Target: Co-chaperone DjlA N-terminal domain-containing protein, sequence: MFCDGVADLDASERARYADLLVLIAAADGELVREEIQLLEGFMGRAMVHPEARTSIRQGLFDTNRLSNLLKNAEQETLRYVLRDGVLLAAADGDYDRRELRILKKIAAAAEMSEDELKSLFDWVSRGWEWHADGINLAMLPARNGSLSE
Starting binder, 92 residues: SFWRALFSFSLDRNRERFRRAFSGDSGVSREERSALELLRFILLKFLRRAARRFGPGSEYARAYEIARRNLNDPETFFEAFRLFQRFLARRQ

Structure prediction before any mutation:
Amino acid sequence: MFCDGVADLDASERARYADLLVLIAAADGELVREEIQLLEGFMGRAMVHPEARTSIRQGLFDTNRLSNLLKNAEQETLRYVLRDGVLLAAADGDYDRRELRILKKIAAAAEMSEDELKSLFDWVSRGWEWHADGINLAMLPARNGSLSE
Amino acid sequence: SFWRALFSFSLDRNRERFRRAFSGDSGVSREERSALELLRFILLKFLRRAARRFGPGSEYARAYEIARRNLNDPETFFEAFRLFQRFLARRQ
């Protein structure tokens, strides 16, 4: 998140983190105005660049933009990008092929093996399952006046 | 962290706190607010893709139209999350 270890990155690396997340979010070509608005809210403290917004609205990727963003990137930055990027890509519990392709390129730049990347995807899947189980358990005993009679 | 904020978001006793946070009022930490911004994006994207998959008459399509018009309404996103959990459970 932007308010955790990401906030401790220097300004250039925080900008790189934000730009990489935008590329992941836009990878399926379906990023709509409301999703851009939420990303701008999320990214407002990370300074979403106008050129990135233009790319989003055109649904096009500069073939060199990803490579340029990965060039000389700090490993810690790329790991934060992967942590948050798999969350952005998990819209229905599965990943679009275009999102997965970008995530694999970022993982390779972070020197993360395919098995480690798979473990990160599994972490997201288990997180959703853990949360669903926790909500069901937490809601079984009615709390704070939510008890049905 | 994201998972902690998500769990807190889902508890009925926290609904009023998060309603205020979504409207920009104080009531959650900066870290928690950041995680909720990401959560809203994830859930809206889920509803859009599910609405396309299951069609304009589906509960996902109805929830999507409400959510896209009410981006700061936590009740809408509590419902979106319930639909997401059901979707994941059905296909798991």

Every structure and outcome below was computed, not measured: the judgments of binding are in silico predictions taken from a model's interface score.

The first variant carried L6F, in the binder's first helix, and was strongly disfavored by the calculation. Leu6 had packed against the target's Trp128 and His131; Phe6 kept Trp128 but lost His131. Nearby, the binder's Phe2 also let go of Trp128. The larger, flat ring probably fitted this spot less well than leucine's compact side chain. The starting design remained the working design.

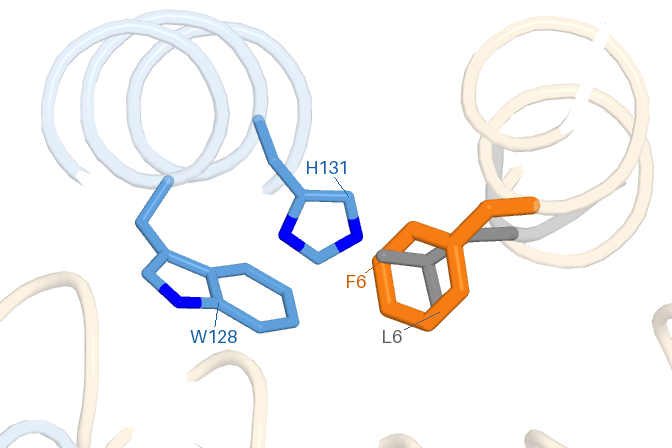
Close-up of L6F, with the old side chain in gray, the new one in orange and the target's Trp128 and His131 in blue. Each close-up shows one of several predicted models, with close polar atoms joined by dashes; the text counts only contacts that most of the models share.

F84A, in the binder's last helix, was next, and it was inferior by the score, by a plain margin. Phe84 had lain against the target's Ala91 and Trp128, whereas Ala84 made no lasting contact with the target. The binder also shifted in its modelled pose, and Leu6 lost His131. The likely reason is the loss of a large hydrophobic surface beside Trp128. The mutation was not kept.

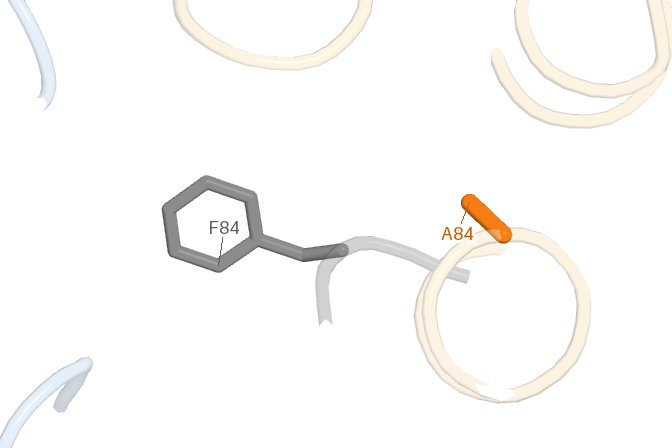
Close-up of F84A, with the old binder laid onto the new pose and no target residue near enough to be drawn.

E31K reversed a charge on the binder's third helix, and predicted binding was greatly reduced. Glu31 had made only a marginal contact with the target's Cys3, and Lys31 made none that lasted. The one gain was elsewhere, where the binder's Phe41 reached Leu38 of the target. These contacts do not explain so large a drop. The working design stayed as it was.

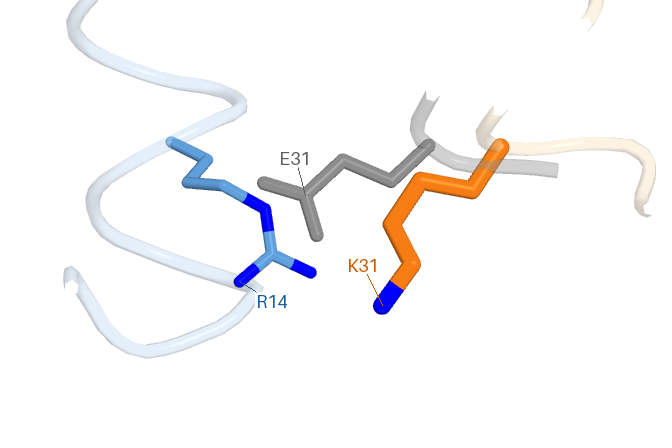
Close-up of E31K, with the old binder laid onto the new pose and the target's Arg14 drawn.

The double variant K45M/F46I changed two neighbors on the third helix and was computed to be plainly unfavorable. Lys45 had formed a salt bridge with the target's Glu99, hydrogen-bonded to the backbone of Leu88 and packed on Ala91; Met45 touched Ala25 and Glu35 instead. Position 46 exchanged Asp92 for Leu88, Ala91 and Trp128. Methionine carries no charge, so the lost salt bridge may have outweighed the new hydrophobic contacts, though the pair cannot be separated and the pose moved. Neither mutation was carried forward.

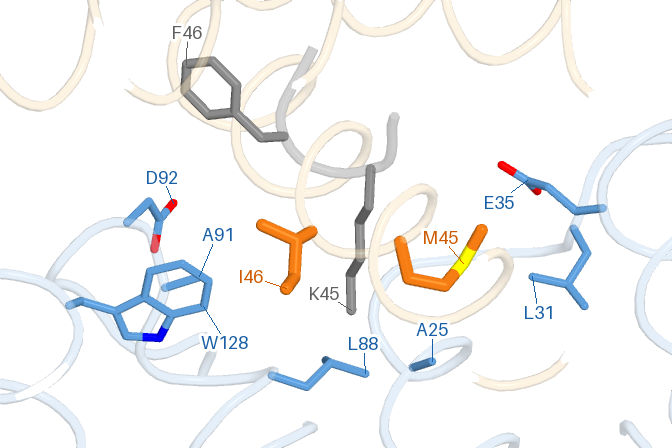
Close-up of K45M/F46I beside the target's Ala25, Leu31, Glu35, Leu88, Ala91, Asp92 and Trp128.

With F84V/Q85V, on the last helix, predicted binding was essentially unchanged. Val84 kept only a faint touch on the target's Trp128, less than Phe84 had made. Val85, in contrast, packed on Trp128, His131, Ala132 and Ile135, where Gln85 had only grazed His131 and Ile135. The hydrophobic contact gained at 85 may have offset what was lost at 84, but the pose shifted and the two effects were not isolated. The working design was retained.

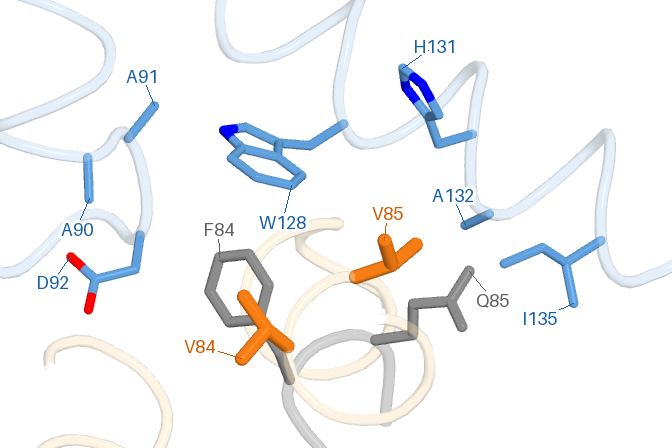
Close-up of F84V/Q85V near the target's Ala90, Ala91, Asp92, Trp128, His131, Ala132 and Ile135.

K45G removed the whole side chain at position 45, and the calculation disfavored it heavily. The model no longer placed this variant with confidence, so its new contacts could not be read. What glycine could not supply is clear enough: the charge that had paired with the target's Glu99, and the side chain that had reached Leu88's backbone and Ala91. That loss probably contributed. Lys45 stayed in the working design.

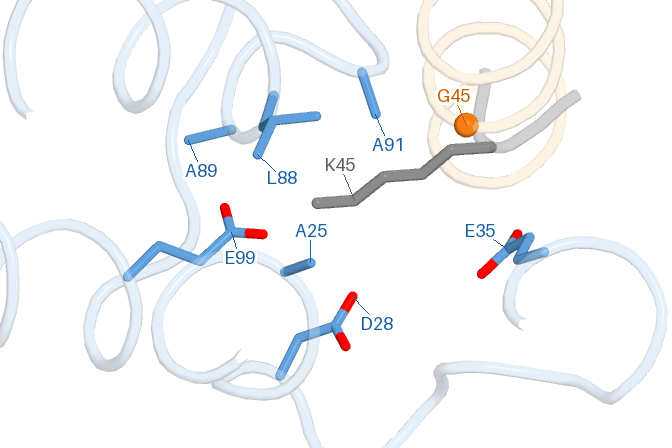
Close-up of K45G, laid onto the earlier design's pose, around the target's Ala25, Asp28, Glu35, Leu88, Ala89, Ala91 and Glu99.

A5F, on the first helix, was superior by the score, a plain gain, and became the new working design. Neither Ala5 nor Phe5 made a steady contact with the target. Elsewhere the binder's Arg48 gained a salt bridge with Glu30, while Lys45 lost its packing on Ala91. Those small exchanges do not clearly account for the improvement, and any effect of Phe5 within the binder itself was not shown by the contacts.

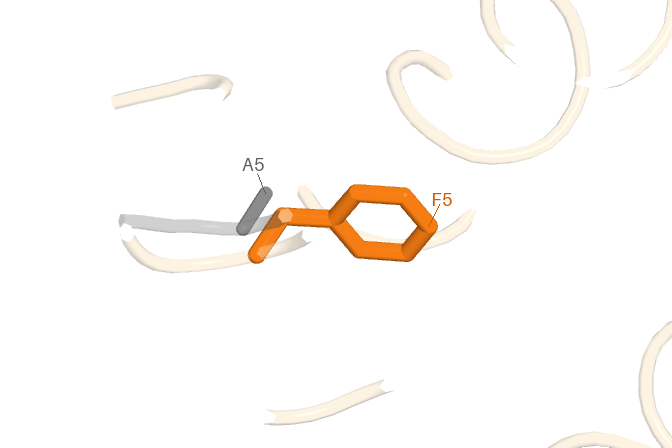
Close-up of A5F, where no target residue lies near enough to be drawn.

L6F/L38F, now built on the A5F background, was predicted to diminish binding sharply. Phe6 again kept the target's Trp128 and lost His131, including a hydrogen bond that the binder's backbone had made there. Phe38, on the third helix, held Phe2, Phe42 and Leu88 of the target and added Leu87. The extra contact at 38 did not rescue the pair. The poor fit of a ring at position 6 is a plausible cause, since L6F had also failed by itself, but L38F was not tested alone. Both were set aside.

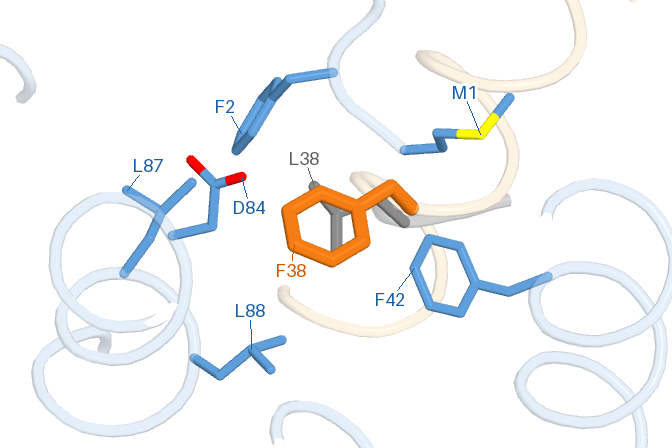
Close-up of L38F with the target's Met1, Phe2, Phe42, Asp84, Leu87 and Leu88.

S34R/R40H altered two positions on the third helix, and predicted binding was again much reduced. Ser34 had lightly touched the target's Met1, Phe2 and Phe42; Arg34 packed on Phe42. His40 kept the contact with Leu38 that Arg40 had made. The pose shifted, and the binder's Phe2 and Leu6 lost Trp128 and His131 respectively. A long, charged side chain may have suited the hydrophobic surroundings of position 34 poorly, although the pairing leaves the blame unassigned. The A5F design remained in place.

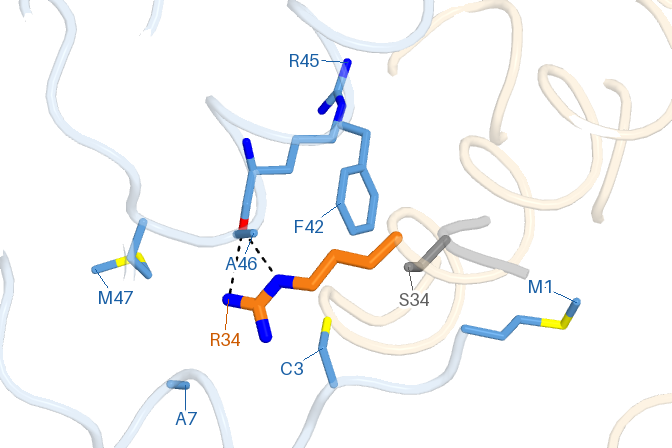
Close-up of S34R by the target's Met1, Cys3, Ala7, Phe42, Arg45, Ala46 and Met47.

I42L, on the third helix, was inferior by the score, and plainly so. Ile42 had packed on the target's Leu87 and Ala91. Leu42 gave up Leu87 but touched Leu88, Ala91 and Trp128, so it did not lack for contacts. Since the two side chains are equally hydrophobic and equal in size, the difference probably lay in their shape. Isoleucine was kept.

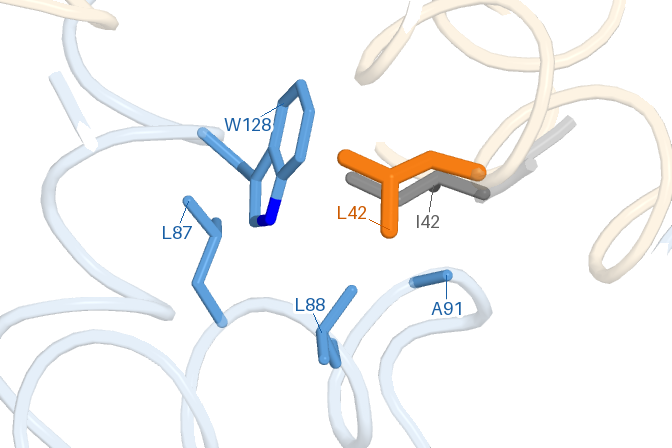
Close-up of I42L against the target's Leu87, Leu88, Ala91 and Trp128.

N14S, on the second helix, was computed to be unfavorable, again by a plain margin. Neither Asn14 nor Ser14 touched the target steadily. The only recorded difference was at the binder's Arg48, which no longer packed on Glu35. That is too little to explain the result, and the working design kept Asn14.

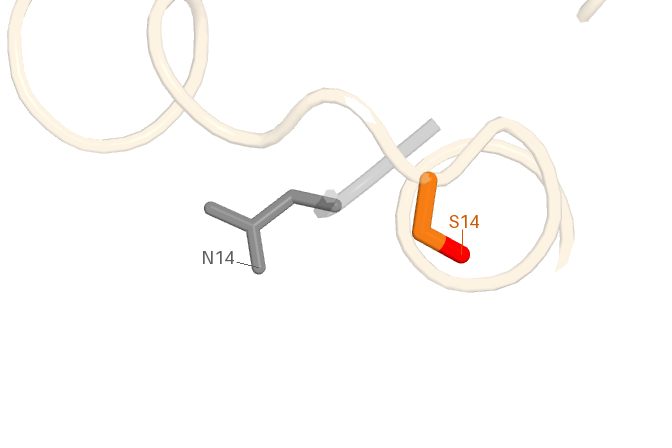
Close-up of N14S, with no target residue near enough to be drawn.

E37H/L88Y joined a mutation on the third helix to one on the last, and it was predicted to boost binding, a plain gain over the A5F design. Glu37 had packed on the target's Phe42 and paired with Arg45; His37 gave up that salt bridge and packed on Leu38, Gly41 and Phe42. Leu88 had rested on Trp128. Tyr88 kept that contact, added Glu129, and hydrogen-bonded to the backbone of Ala90, Ala91 and Gly93. Tyrosine's mix of aromatic ring and polar hydroxyl may suit this mixed surface, but the pair does not reveal which mutation helped. Both were carried forward with A5F.

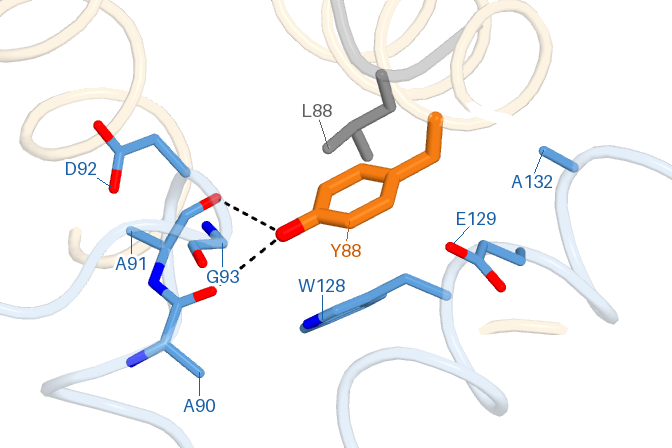
Close-up of L88Y with the target's Ala90, Ala91, Asp92, Gly93, Trp128, Glu129 and Ala132.

S34L returned to the third helix and was strongly disfavored by the calculation. In this working design, Ser34's side chain had hydrogen-bonded to the backbone of the target's Phe42. Leu34 packed on Phe42 instead, and the binder's Trp3 lost Val124. A leucine side chain cannot form hydrogen bonds, so losing that polar link was probably costly. Serine stayed.

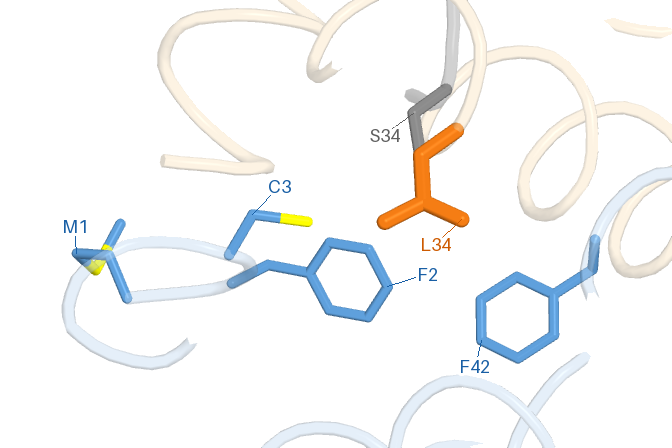
Close-up of S34L near the target's Met1, Phe2, Cys3 and Phe42.

R40I/R52H removed two arginines from the third helix, and predicted binding fell by a large amount. Ile40 still packed on the target's Leu38, as Arg40 had. Arg52 had held a salt bridge with Glu30, while His52 made no steady contact. The lost charge pairing at 52 is the likelier contributor, though neither mutation was tested separately. The working design went on unaltered.

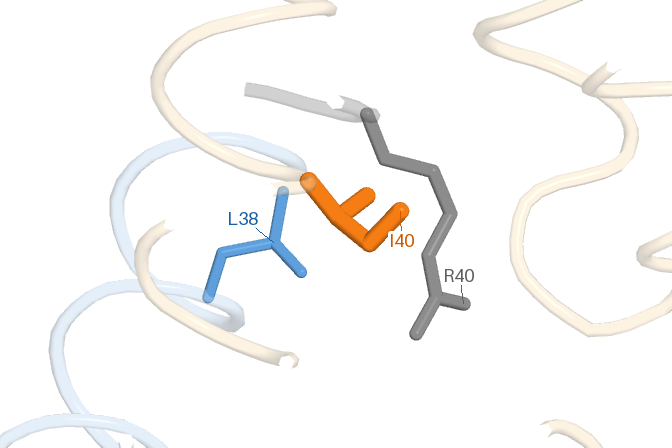
Close-up of R40I beside the target's Leu38.

I42A was inferior by the score, a plain loss. Ile42 had packed on the target's Leu87, Ala91 and Trp128; Ala42 barely reached Leu88 and Ala91. The binder's Phe2 lost Trp128 as well, although Phe84 gained Ala91. Alanine is probably too small to fill the space that isoleucine occupied. The mutation was dropped.

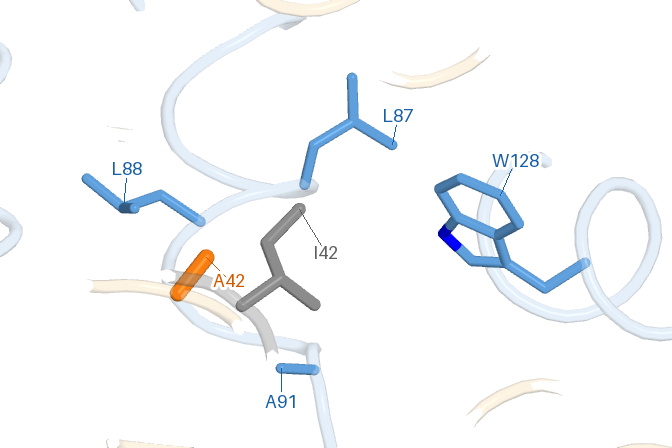
Close-up of I42A among the target's Leu87, Leu88, Ala91 and Trp128.

R53K, near the end of the third helix, left predicted binding about where it was. Arg53 had formed a salt bridge with the target's Asp94, and Lys53 paired with both Asp92 and Asp94. Both side chains are positively charged, which probably explains why the exchange was tolerated. With no improvement, Arg53 was retained.

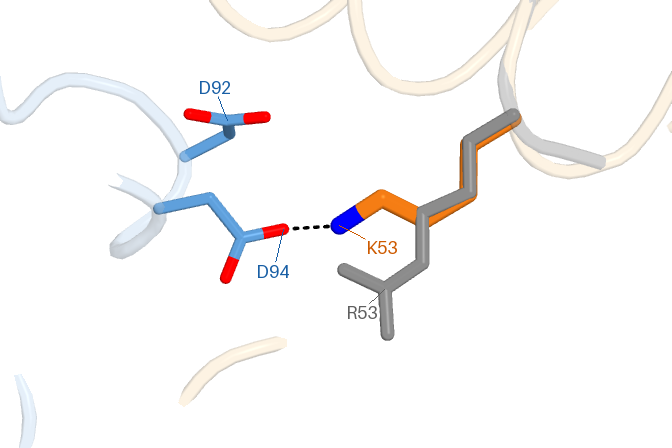
Close-up of R53K facing the target's Asp92 and Asp94.

A89I, on the last helix, was computed to be plainly unfavorable. Ala89 had only brushed the target's Ala132 and Asn136, while Ile89 packed on both. More contact did not mean a better prediction here; the added bulk may have been hard to accommodate. Alanine remained in the working design.

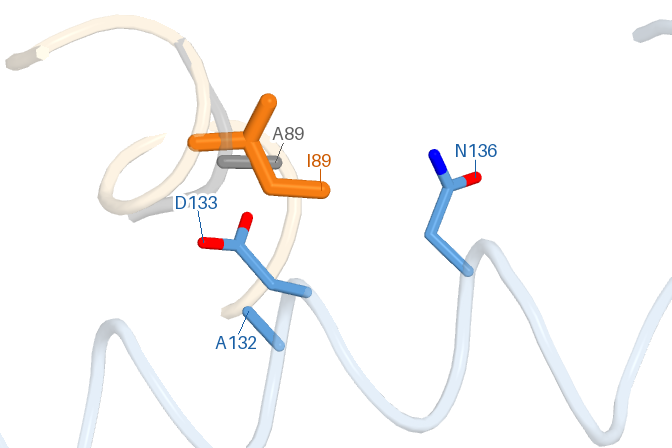
Close-up of A89I with the target's Ala132, Asp133 and Asn136.

R49M, on the third helix, was heavily disfavored. Arg49 had formed salt bridges with the target's Asp28, Asp92 and Glu99, and hydrogen-bonded to the backbone of Asp94. Met49 kept only packing on Asp92. The pose shifted, and the binder's Phe2 and Leu6 lost Trp128 and His131. An uncharged side chain cannot replace those charge pairs, which probably explains much of the drop. Arg49 was kept.

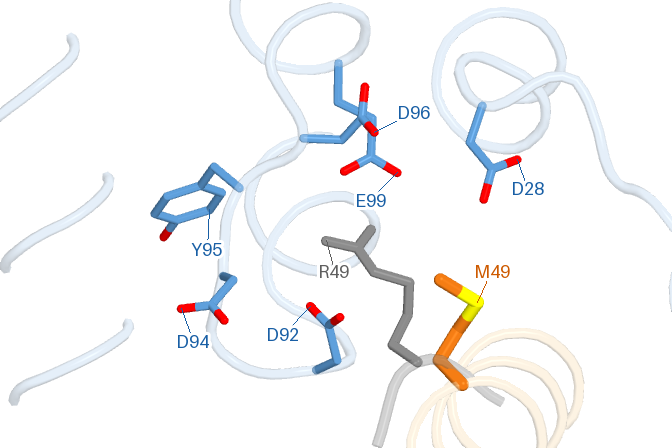
Close-up of R49M around the target's Asp28, Asp92, Asp94, Tyr95, Asp96 and Glu99.

The best design overall was therefore the one carrying A5F, E37H and L88Y, which the calculation favored strongly over the start.

Final binder: SFWRFLFSFSLDRNRERFRRAFSGDSGVSREERSALHLLRFILLKFLRRAARRFGPGSEYARAYEIARRNLNDPETFFEAFRLFQRFYARRQ

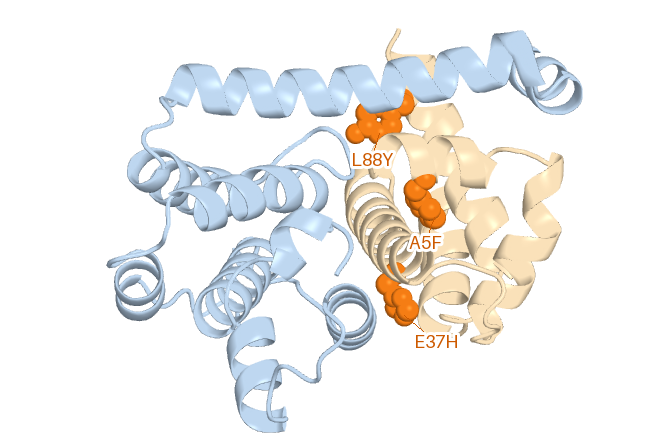
The whole final complex, with the target in pale blue, the binder in pale orange and the side chains that differ from the start as orange spheres.

For this target, the predictions favor a binder whose third helix sets positive charge against the acidic residues Asp28, Glu30, Asp92, Asp94 and Glu99. Arg49 had the clearest support. Lys45 also looked important, since glycine there was costly and methionine did poorly alongside F46I. At position 53 either arginine or lysine served. Arg52 should probably stay, though its loss was tested only together with R40I.

Between those charges, the hydrophobic surface formed by Leu87, Ala91 and Trp128 favored isoleucine at 42 over both leucine and alanine. Leucine at 6 was preferred to phenylalanine. At 84, alanine was unfavorable, but valine was tolerated when Val85 came with it. Serine at 34 is best left small and polar: leucine was costly there, and so was arginine in its pairing with R40H. Tyrosine at 88 and histidine at 37 are a favorable pair whose separate shares are unknown.

The predictions advise against removing charges that face acidic residues, and against adding bulk merely to gain contacts, as A89I showed. Positions away from the target matter too: A5F helped, while N14S hurt, and the contacts explain neither. Nor do they explain the heavy cost of E31K, which is reason enough to leave Glu31 alone.